Q: What chemical problem does this site pose?

A: The target, a PilZ domain-containing protein from Microvirga, presents nonpolar side chains and exposed strand backbone, bordered by polar and acidic residues. A binder has to cover the greasy surface while satisfying the hydrogen-bonding groups around it. All structures and outcomes here are computed, and none has been tested by experiment.

Q: The target sequence is MIQGTTERRASRRFPTHLEGRISHADHPFVIDCVVRDLSETGVRIALSEPGEIPLEFDLEIPDQGASATVRLVWTNGTELGGMFV

The starting minibinder is SELIEKLKNASIEEAVDILEKWLKENGYSDIDIRVFAKLMDEFDDKEKFFEITQELNKRKAAS

Structure prediction before any mutation:
């Protein structure tokens, strides 16, 4: 029974479970996500729910106080890949 | 790199001080995800790295 524990569990195979937030100035909502892969140049993100993702968006990692602007490179509906601008 | 060796050899509290100073010296008011990603990739002990960055974030939220 694991309800309510999905918000900050860092127990995956990658080094850490990075909870993220996708936002954009022209969009009224924030999309919760999980950063699955992170490098100096880009990011791979698992989306919590399907939705329209802007070609450029802001990504925040609240637990780390870190943020950047990302350009969308690809998406398959459940994940996306992007490059930092 | 010199930064990574300093962080690797320091205690968590010392490493947070070192990282915070380094960020300020390089013109960062907050952690840029690109800097975070670069350091994370270079740091072998990912758990320690995350402890450092989380503690730094806590200090910033408290100030």
């Amino acid at each position: 029974m694991i309800q309510g524990t999905t918000e900050r569990r860092a127990s995956r195979r990658f080094p850490t479970h990075l909870e993220g937030r996708i936002s954009h100035a022209d969009h009224p909502f924030v999309i919760d996500c999980v950063v699955r892969d992170l490098s100096e140049t880009g990011v791979r993100i698992a989306l919590s729910e399907p939705g329209e993702i802007p070609l450029e968006f802001d990504l925040e990692i609240p637990d780390q106080g870190a943020s950047a602007t990302v350009r969308l490179v690809w998406t398959n509906g459940t994940e996306l890949g992007g490059m930092f601008v | 790199s010199e930064l990574i060796e300093k962080l690797k050899n320091a205690s968590i509290e010392e490493a947070v001080d070192i990282l915070e100073k380094w960020l300020k010296e390089n013109g960062y008011s907050d952690i840029d995800i690109r800097v975070f990603a670069k350091l994370m990739d270079e740091f072998d002990d990912k758990e320690k790295f995350f402890e450092i960055t989380q503690e730094l974030n806590k200090r910033k939220a408290a100030s």

How do they meet?

A: Binder I33, in helix 3, lies against target L38, L59, I61 and F84 and forms a backbone hydrogen bond with target S67. Binder helix 4 meets target P62, D63 and Q64. Each round edits the template, meaning the best design so far.

Q: What comes of I33L, D41S, N57A and K58R?

A: Together they are predicted to improve binding, and become the template. Binder L33 keeps the nonpolar contacts and backbone bond, though it loses target A66. S41, also in helix 3, gains target F14. In helix 4, A57 stays against target Q64 but gives up asparagine's hydrogen bonding to the backbone of target P62 and D63, while R58 makes no lasting contact. No single edit can take the credit.

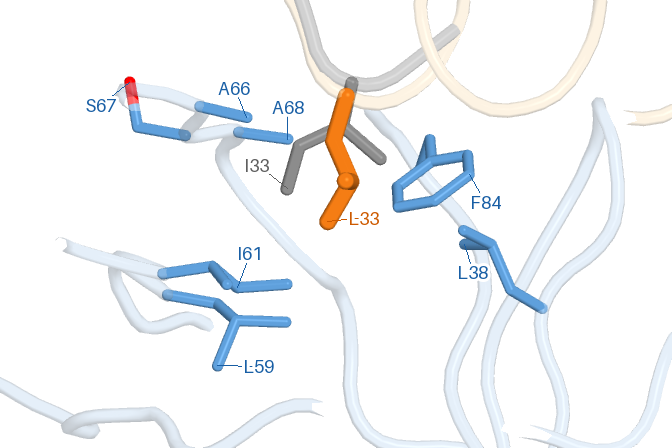
I33L amid target L38, L59, I61 and F84, with the old binder overlaid on the new pose, the old side chain gray, the new orange and target residues blue. Dashes in these pictures mark polar contacts in a single prediction; some don't hold up in repeat predictions, and the text doesn't count them.

Q: And F36L, in helix 3?

A: Predicted affinity decreases. The phenylalanine spans target L38, Q64 and A66, whereas leucine reaches only Q64, and binder S41 loses target F14. The larger ring probably covers this surface better, so it stays.

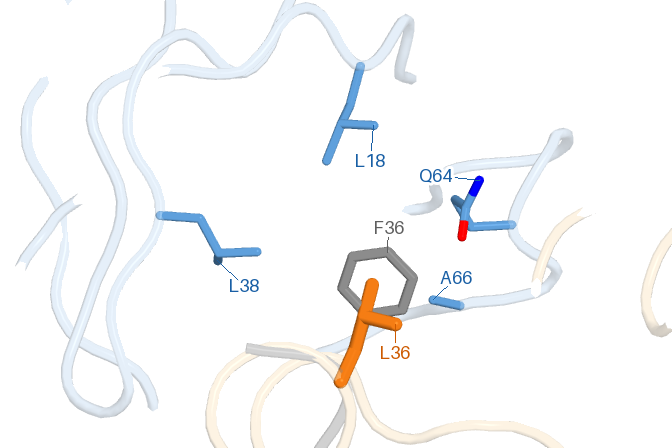
F36L with target L18, L38, Q64 and A66.

Q: What about M40L, a turn further along?

A: It is predicted to be neutral, and the template stands. Methionine touches target F14, T16 and L38, and leucine only F14, suggesting that the extra reach adds little.

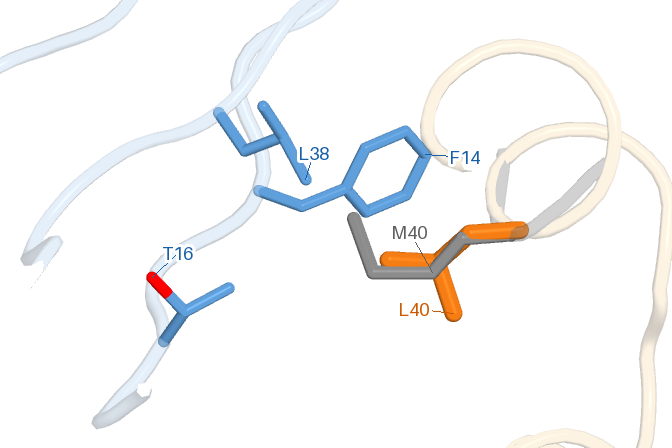
M40L with target F14, T16 and L38.

Q: How do F36R, S41W, K46D and Q54E fare?

A: The calculation strongly disfavors them, so they are dropped. No reliable pose emerges. In the template, binder S41 and K46 meet target F14, Q54 grazes target D63 and Q64, and F36 covers target L38. Putting a charge in place of that ring is a plausible cost, but it is not isolated.

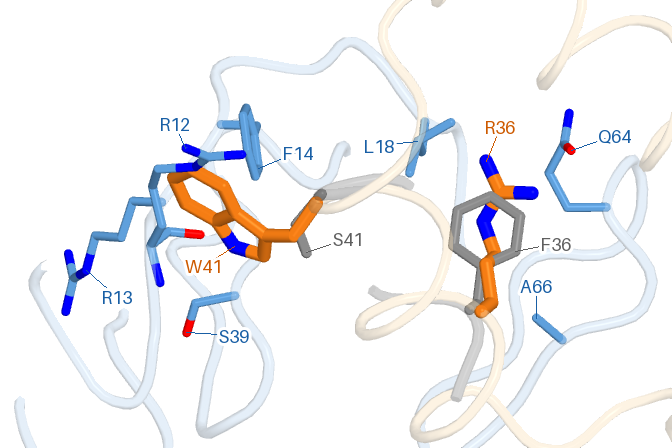
S41W and F36R, overlaid on the earlier pose, with target R13, F14, L18 and Q64.

Q: What does M40A do?

A: It is predicted to be beneficial and joins the template. Like leucine, alanine keeps target F14 and loses T16 and L38, so the contacts do not explain its advantage. Perhaps a small, helix-friendly residue lets the surfaces settle together more easily.

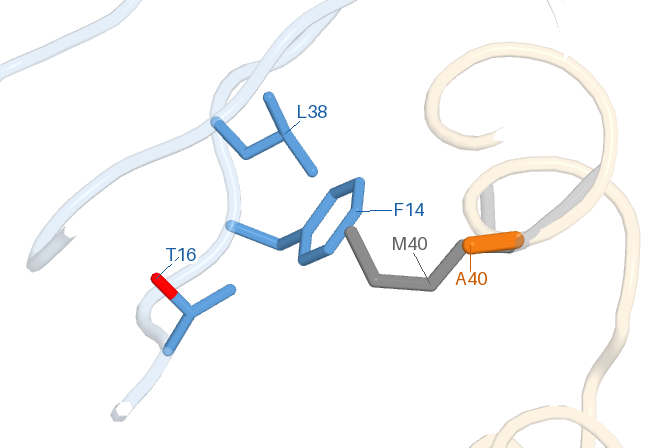
M40A with target F14, T16 and L38.

Q: And D32E, A37G, A40L and F50D?

A: Predicted affinity decreases sharply, and none is kept. Binder A37 rests on target L38 and S39, which glycine only skims, and binder L33 loses its side-on contact with target S67. L40 still meets target F14, while loop E32 and helix 4 D50 remain marginal to the interface. Glycine may loosen helix 3, and aspartate may disturb the binder's own packing, but their effects cannot be separated.

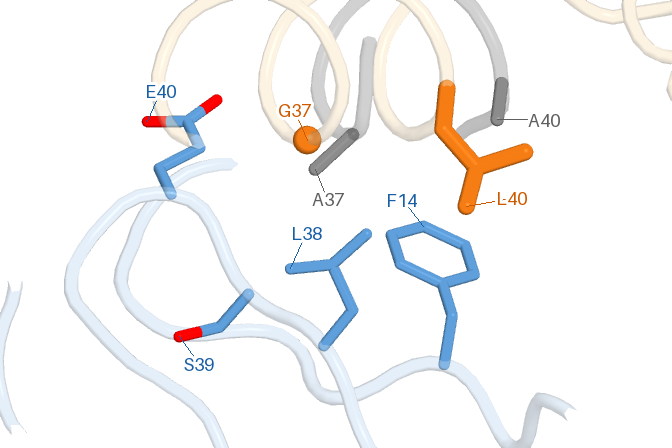
A37G and A40L with target F14, L38, S39 and E40.

Q: What happens with L33F and R34F?

A: The pair is predicted to be highly deleterious and is discarded. The variant cannot be placed reliably. In the template, L33 fits among target L38, L59, I61 and F84, and R34 lies along F84 while bonding to the backbone of target V85. Rigid rings could crowd the first site or forfeit polar bonding at the second.

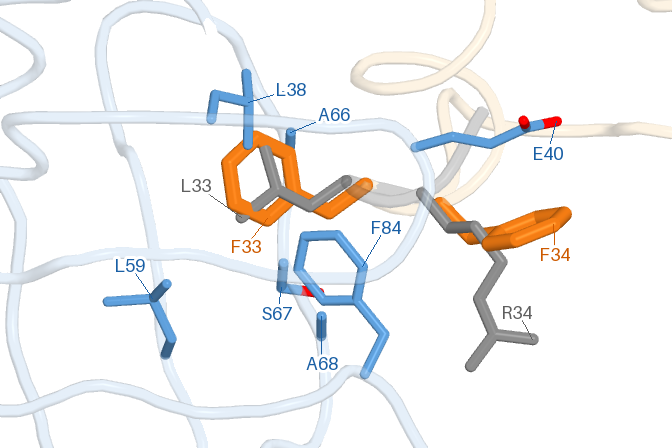
L33F and R34F with target L38, E40, L59 and F84.

Q: And L33M with A37P?

A: These are predicted to impair binding severely, so the template holds. The pose is uncertain, leaving the fate of L33's nonpolar contacts and A37's contact with target L38 and S39 unknown. Proline lacks the amide hydrogen a helix needs and is the likelier culprit, though methionine is not cleared.

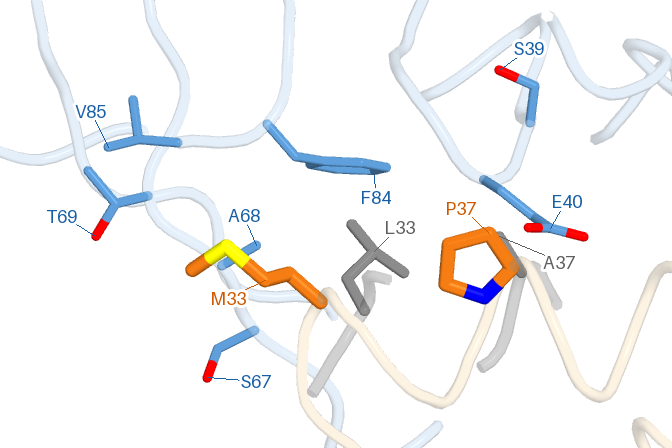
L33M and A37P, overlaid on the earlier pose, with target S39, E40, S67 and F84.

Q: How does A57D do, in helix 4?

A: It is disfavored by the calculation and left out. Aspartate keeps target Q64 and adds G65, and binder L33 gains target A66. Yet a carboxylate near target D63 may be repelled or poorly hydrated, outweighing the added contact.

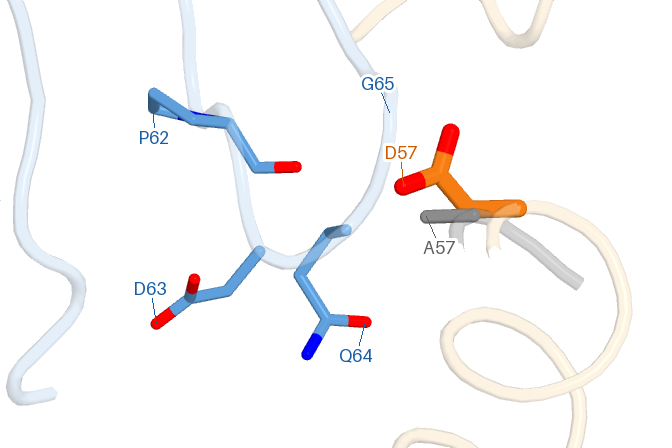
A57D with target P62, D63, Q64 and G65.

Q: What of I31L and T53S?

A: Predicted affinity increases, and both enter the template. In the loop, L31 keeps target A66 and the backbone bond to S67, but loses the one to G65. In helix 4, serine preserves threonine's hydrogen bond to target Q64. Binder L33 gains target A66 and F36 gains target L18, hinting at better seating, though either edit could be responsible.

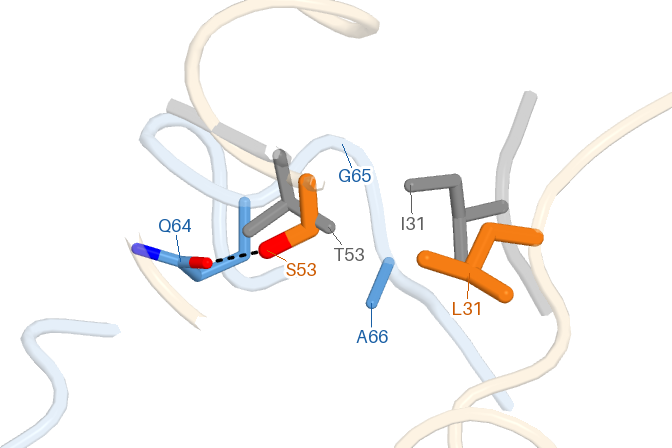
I31L and T53S with target Q64, G65 and A66.

Q: And R34L, in helix 3?

A: It is predicted to impair binding greatly, and arginine stays. Here arginine touches target E40 and F84 and bonds to the E40 backbone; leucine retains only F84. Binder L31 loses target A66 and A37 loses target S39, although S41 gains a hydrogen bond to target E40. A purely nonpolar side chain may suit this partly polar edge poorly.

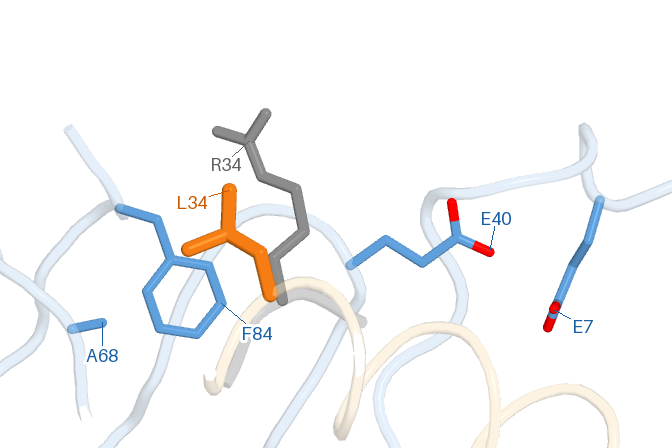
R34L with target E7, E40, A68 and F84.

Q: What about E13S, in helix 2?

A: The edit is predicted to be neutral and is not adopted. Neither side chain makes lasting contact with the target, which probably explains the indifference.

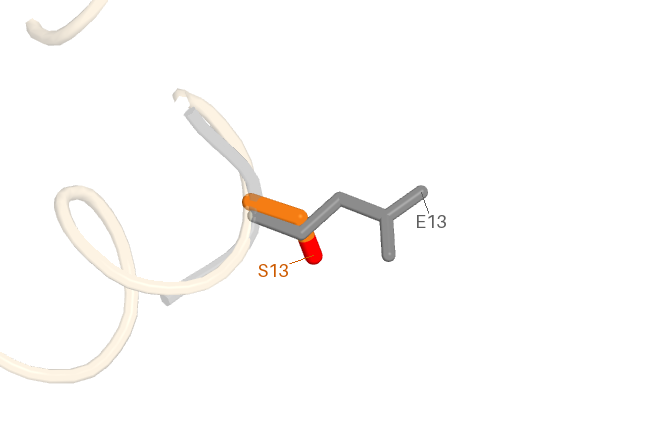
E13S, with no target residue near enough to be drawn.

Q: How do L31D, F36N, Q54N and A57K turn out?

A: The set is strongly disfavored by the calculation and set aside. There is no dependable pose. It replaces binder L31, against target A66, and F36, against target L18 and L38, with polar groups, plausibly stripping away nonpolar cover. Binder positions 54 and 57 previously only brush the region around target D63, and their share is unknown.

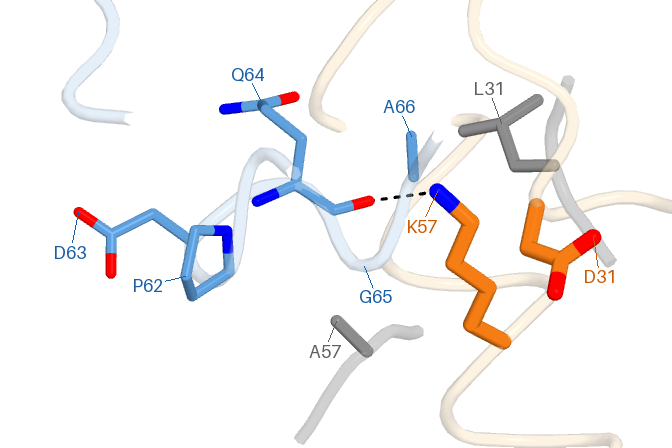
L31D and A57K with target P62, D63, Q64 and A66.

Q: And A40L with Q54R?

A: Predicted affinity is essentially unchanged, and the template remains. Binder L40 keeps target F14, though S41 loses it. R54, like glutamine, only grazes target D63 and Q64, with no evident salt bridge. The edits could be masking each other's effects.

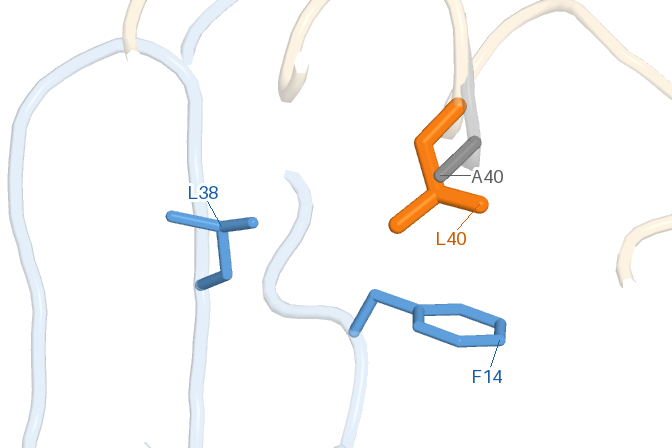
A40L with target F14 and L38.

Q: What does R34E do?

A: The charge reversal is predicted to be neutral and is not carried forward. Like leucine, glutamate keeps target F84 and loses E40, while binder L31 loses target A66. Neither positive charge nor the E40 bond therefore seems essential. What may matter is a flexible side chain with a water-friendly tip.

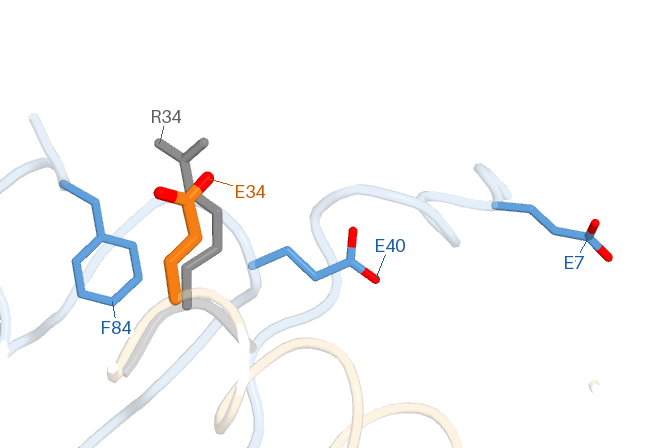
R34E with target E7, E40 and F84.

Q: And A37T?

A: It is predicted to be deleterious, so alanine stays. Threonine keeps target L38 and S39 and adds F14, but its branched side chain may crowd this close approach, and it suits a helix less well.

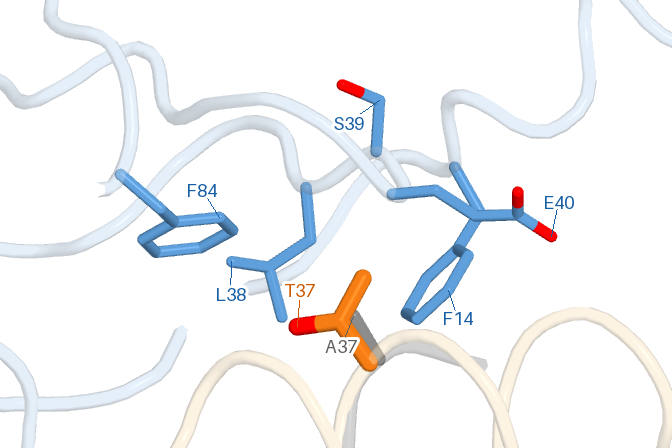
A37T with target F14, L38, S39 and E40.

Q: What comes of R34Y, F36N, K38H and F50V?

A: Predicted affinity decreases steeply, and all are dropped. The binder has no trustworthy placement. The edits remove R34 from target E40 and F84, F36 from its nonpolar patch, and K38 from target E40; F50 only skims target Q64. Losing the F36 ring fits the earlier pattern, but any could contribute.

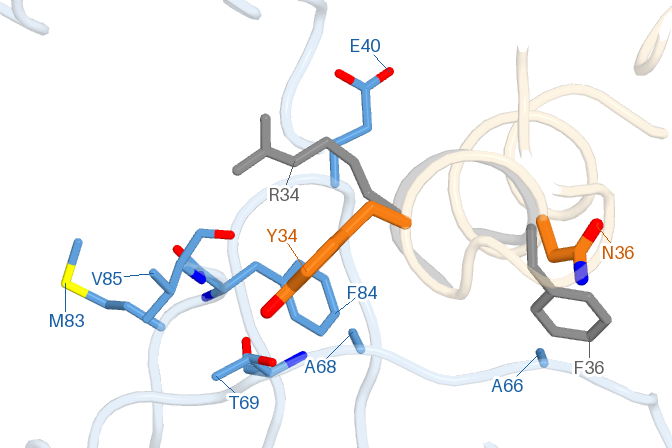
F36N and R34Y, overlaid on the earlier pose, with target E40, A66, F84 and V85.

Q: And L31F, in the loop?

A: The calculation favors it, and it becomes the template. Phenylalanine keeps the backbone bond to target S67 and loses leucine's contact with target A66. The contacts do not account for the gain.

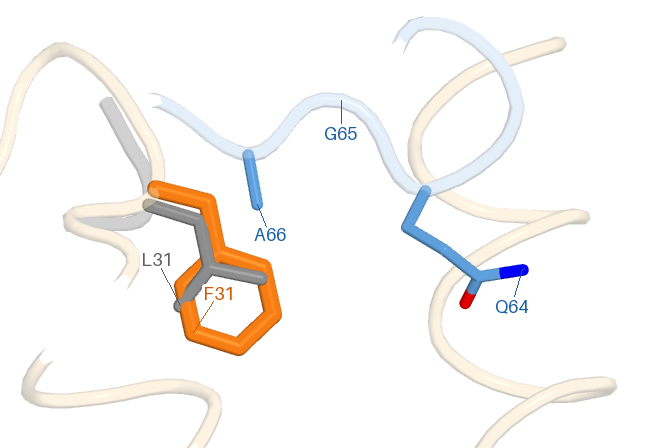
L31F with target Q64, G65 and A66.

Q: Which design is best overall?

A: This last template, with I31F, I33L, M40A, D41S, T53S, N57A and K58R, has a confidently modelled interface and is predicted to bind far better than the start. Its sequence is SELIEKLKNASIEEAVDILEKWLKENGYSDFDLRVFAKLASEFDDKEKFFEISQELARRKAAS

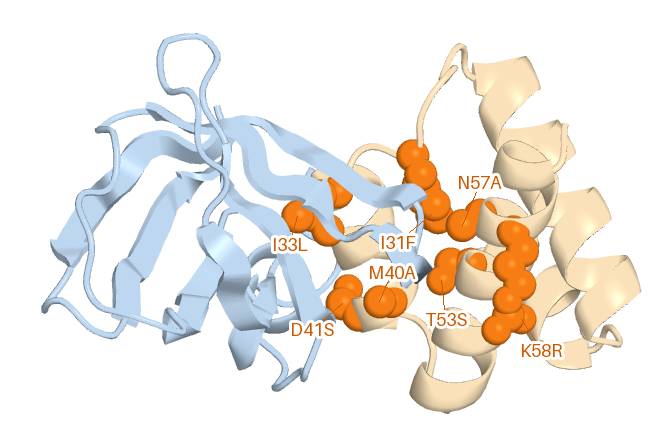
The final complex, target pale blue and binder pale orange, with side chains that differ from the start as orange spheres.

Q: What does this target want from a binder?

A: The predictions favor backbone pairing of binder positions 31 and 33 with target S67, with phenylalanine at 31 and an aliphatic residue such as leucine at 33, nestled among target L38, L59, I61 and F84. They favor phenylalanine at binder 36 across target L38, Q64 and A66, and alanine at 37 and 40, facing target S39 and F14. Binder 34 appears to suit a flexible, polar-tipped side chain along target F84. The favored design also has serine at 41 beside target F14, and a hydroxyl at 53 and alanine at 57 meeting target Q64, although these arrived in groups.

The calculations argue against leucine at binder 34 or 36, threonine at 37 and aspartate at 57. Less certainly, since the edits were combined, they discourage polar residues at 31 and 36, aromatic rings at 33 and 34, and glycine or proline at 37.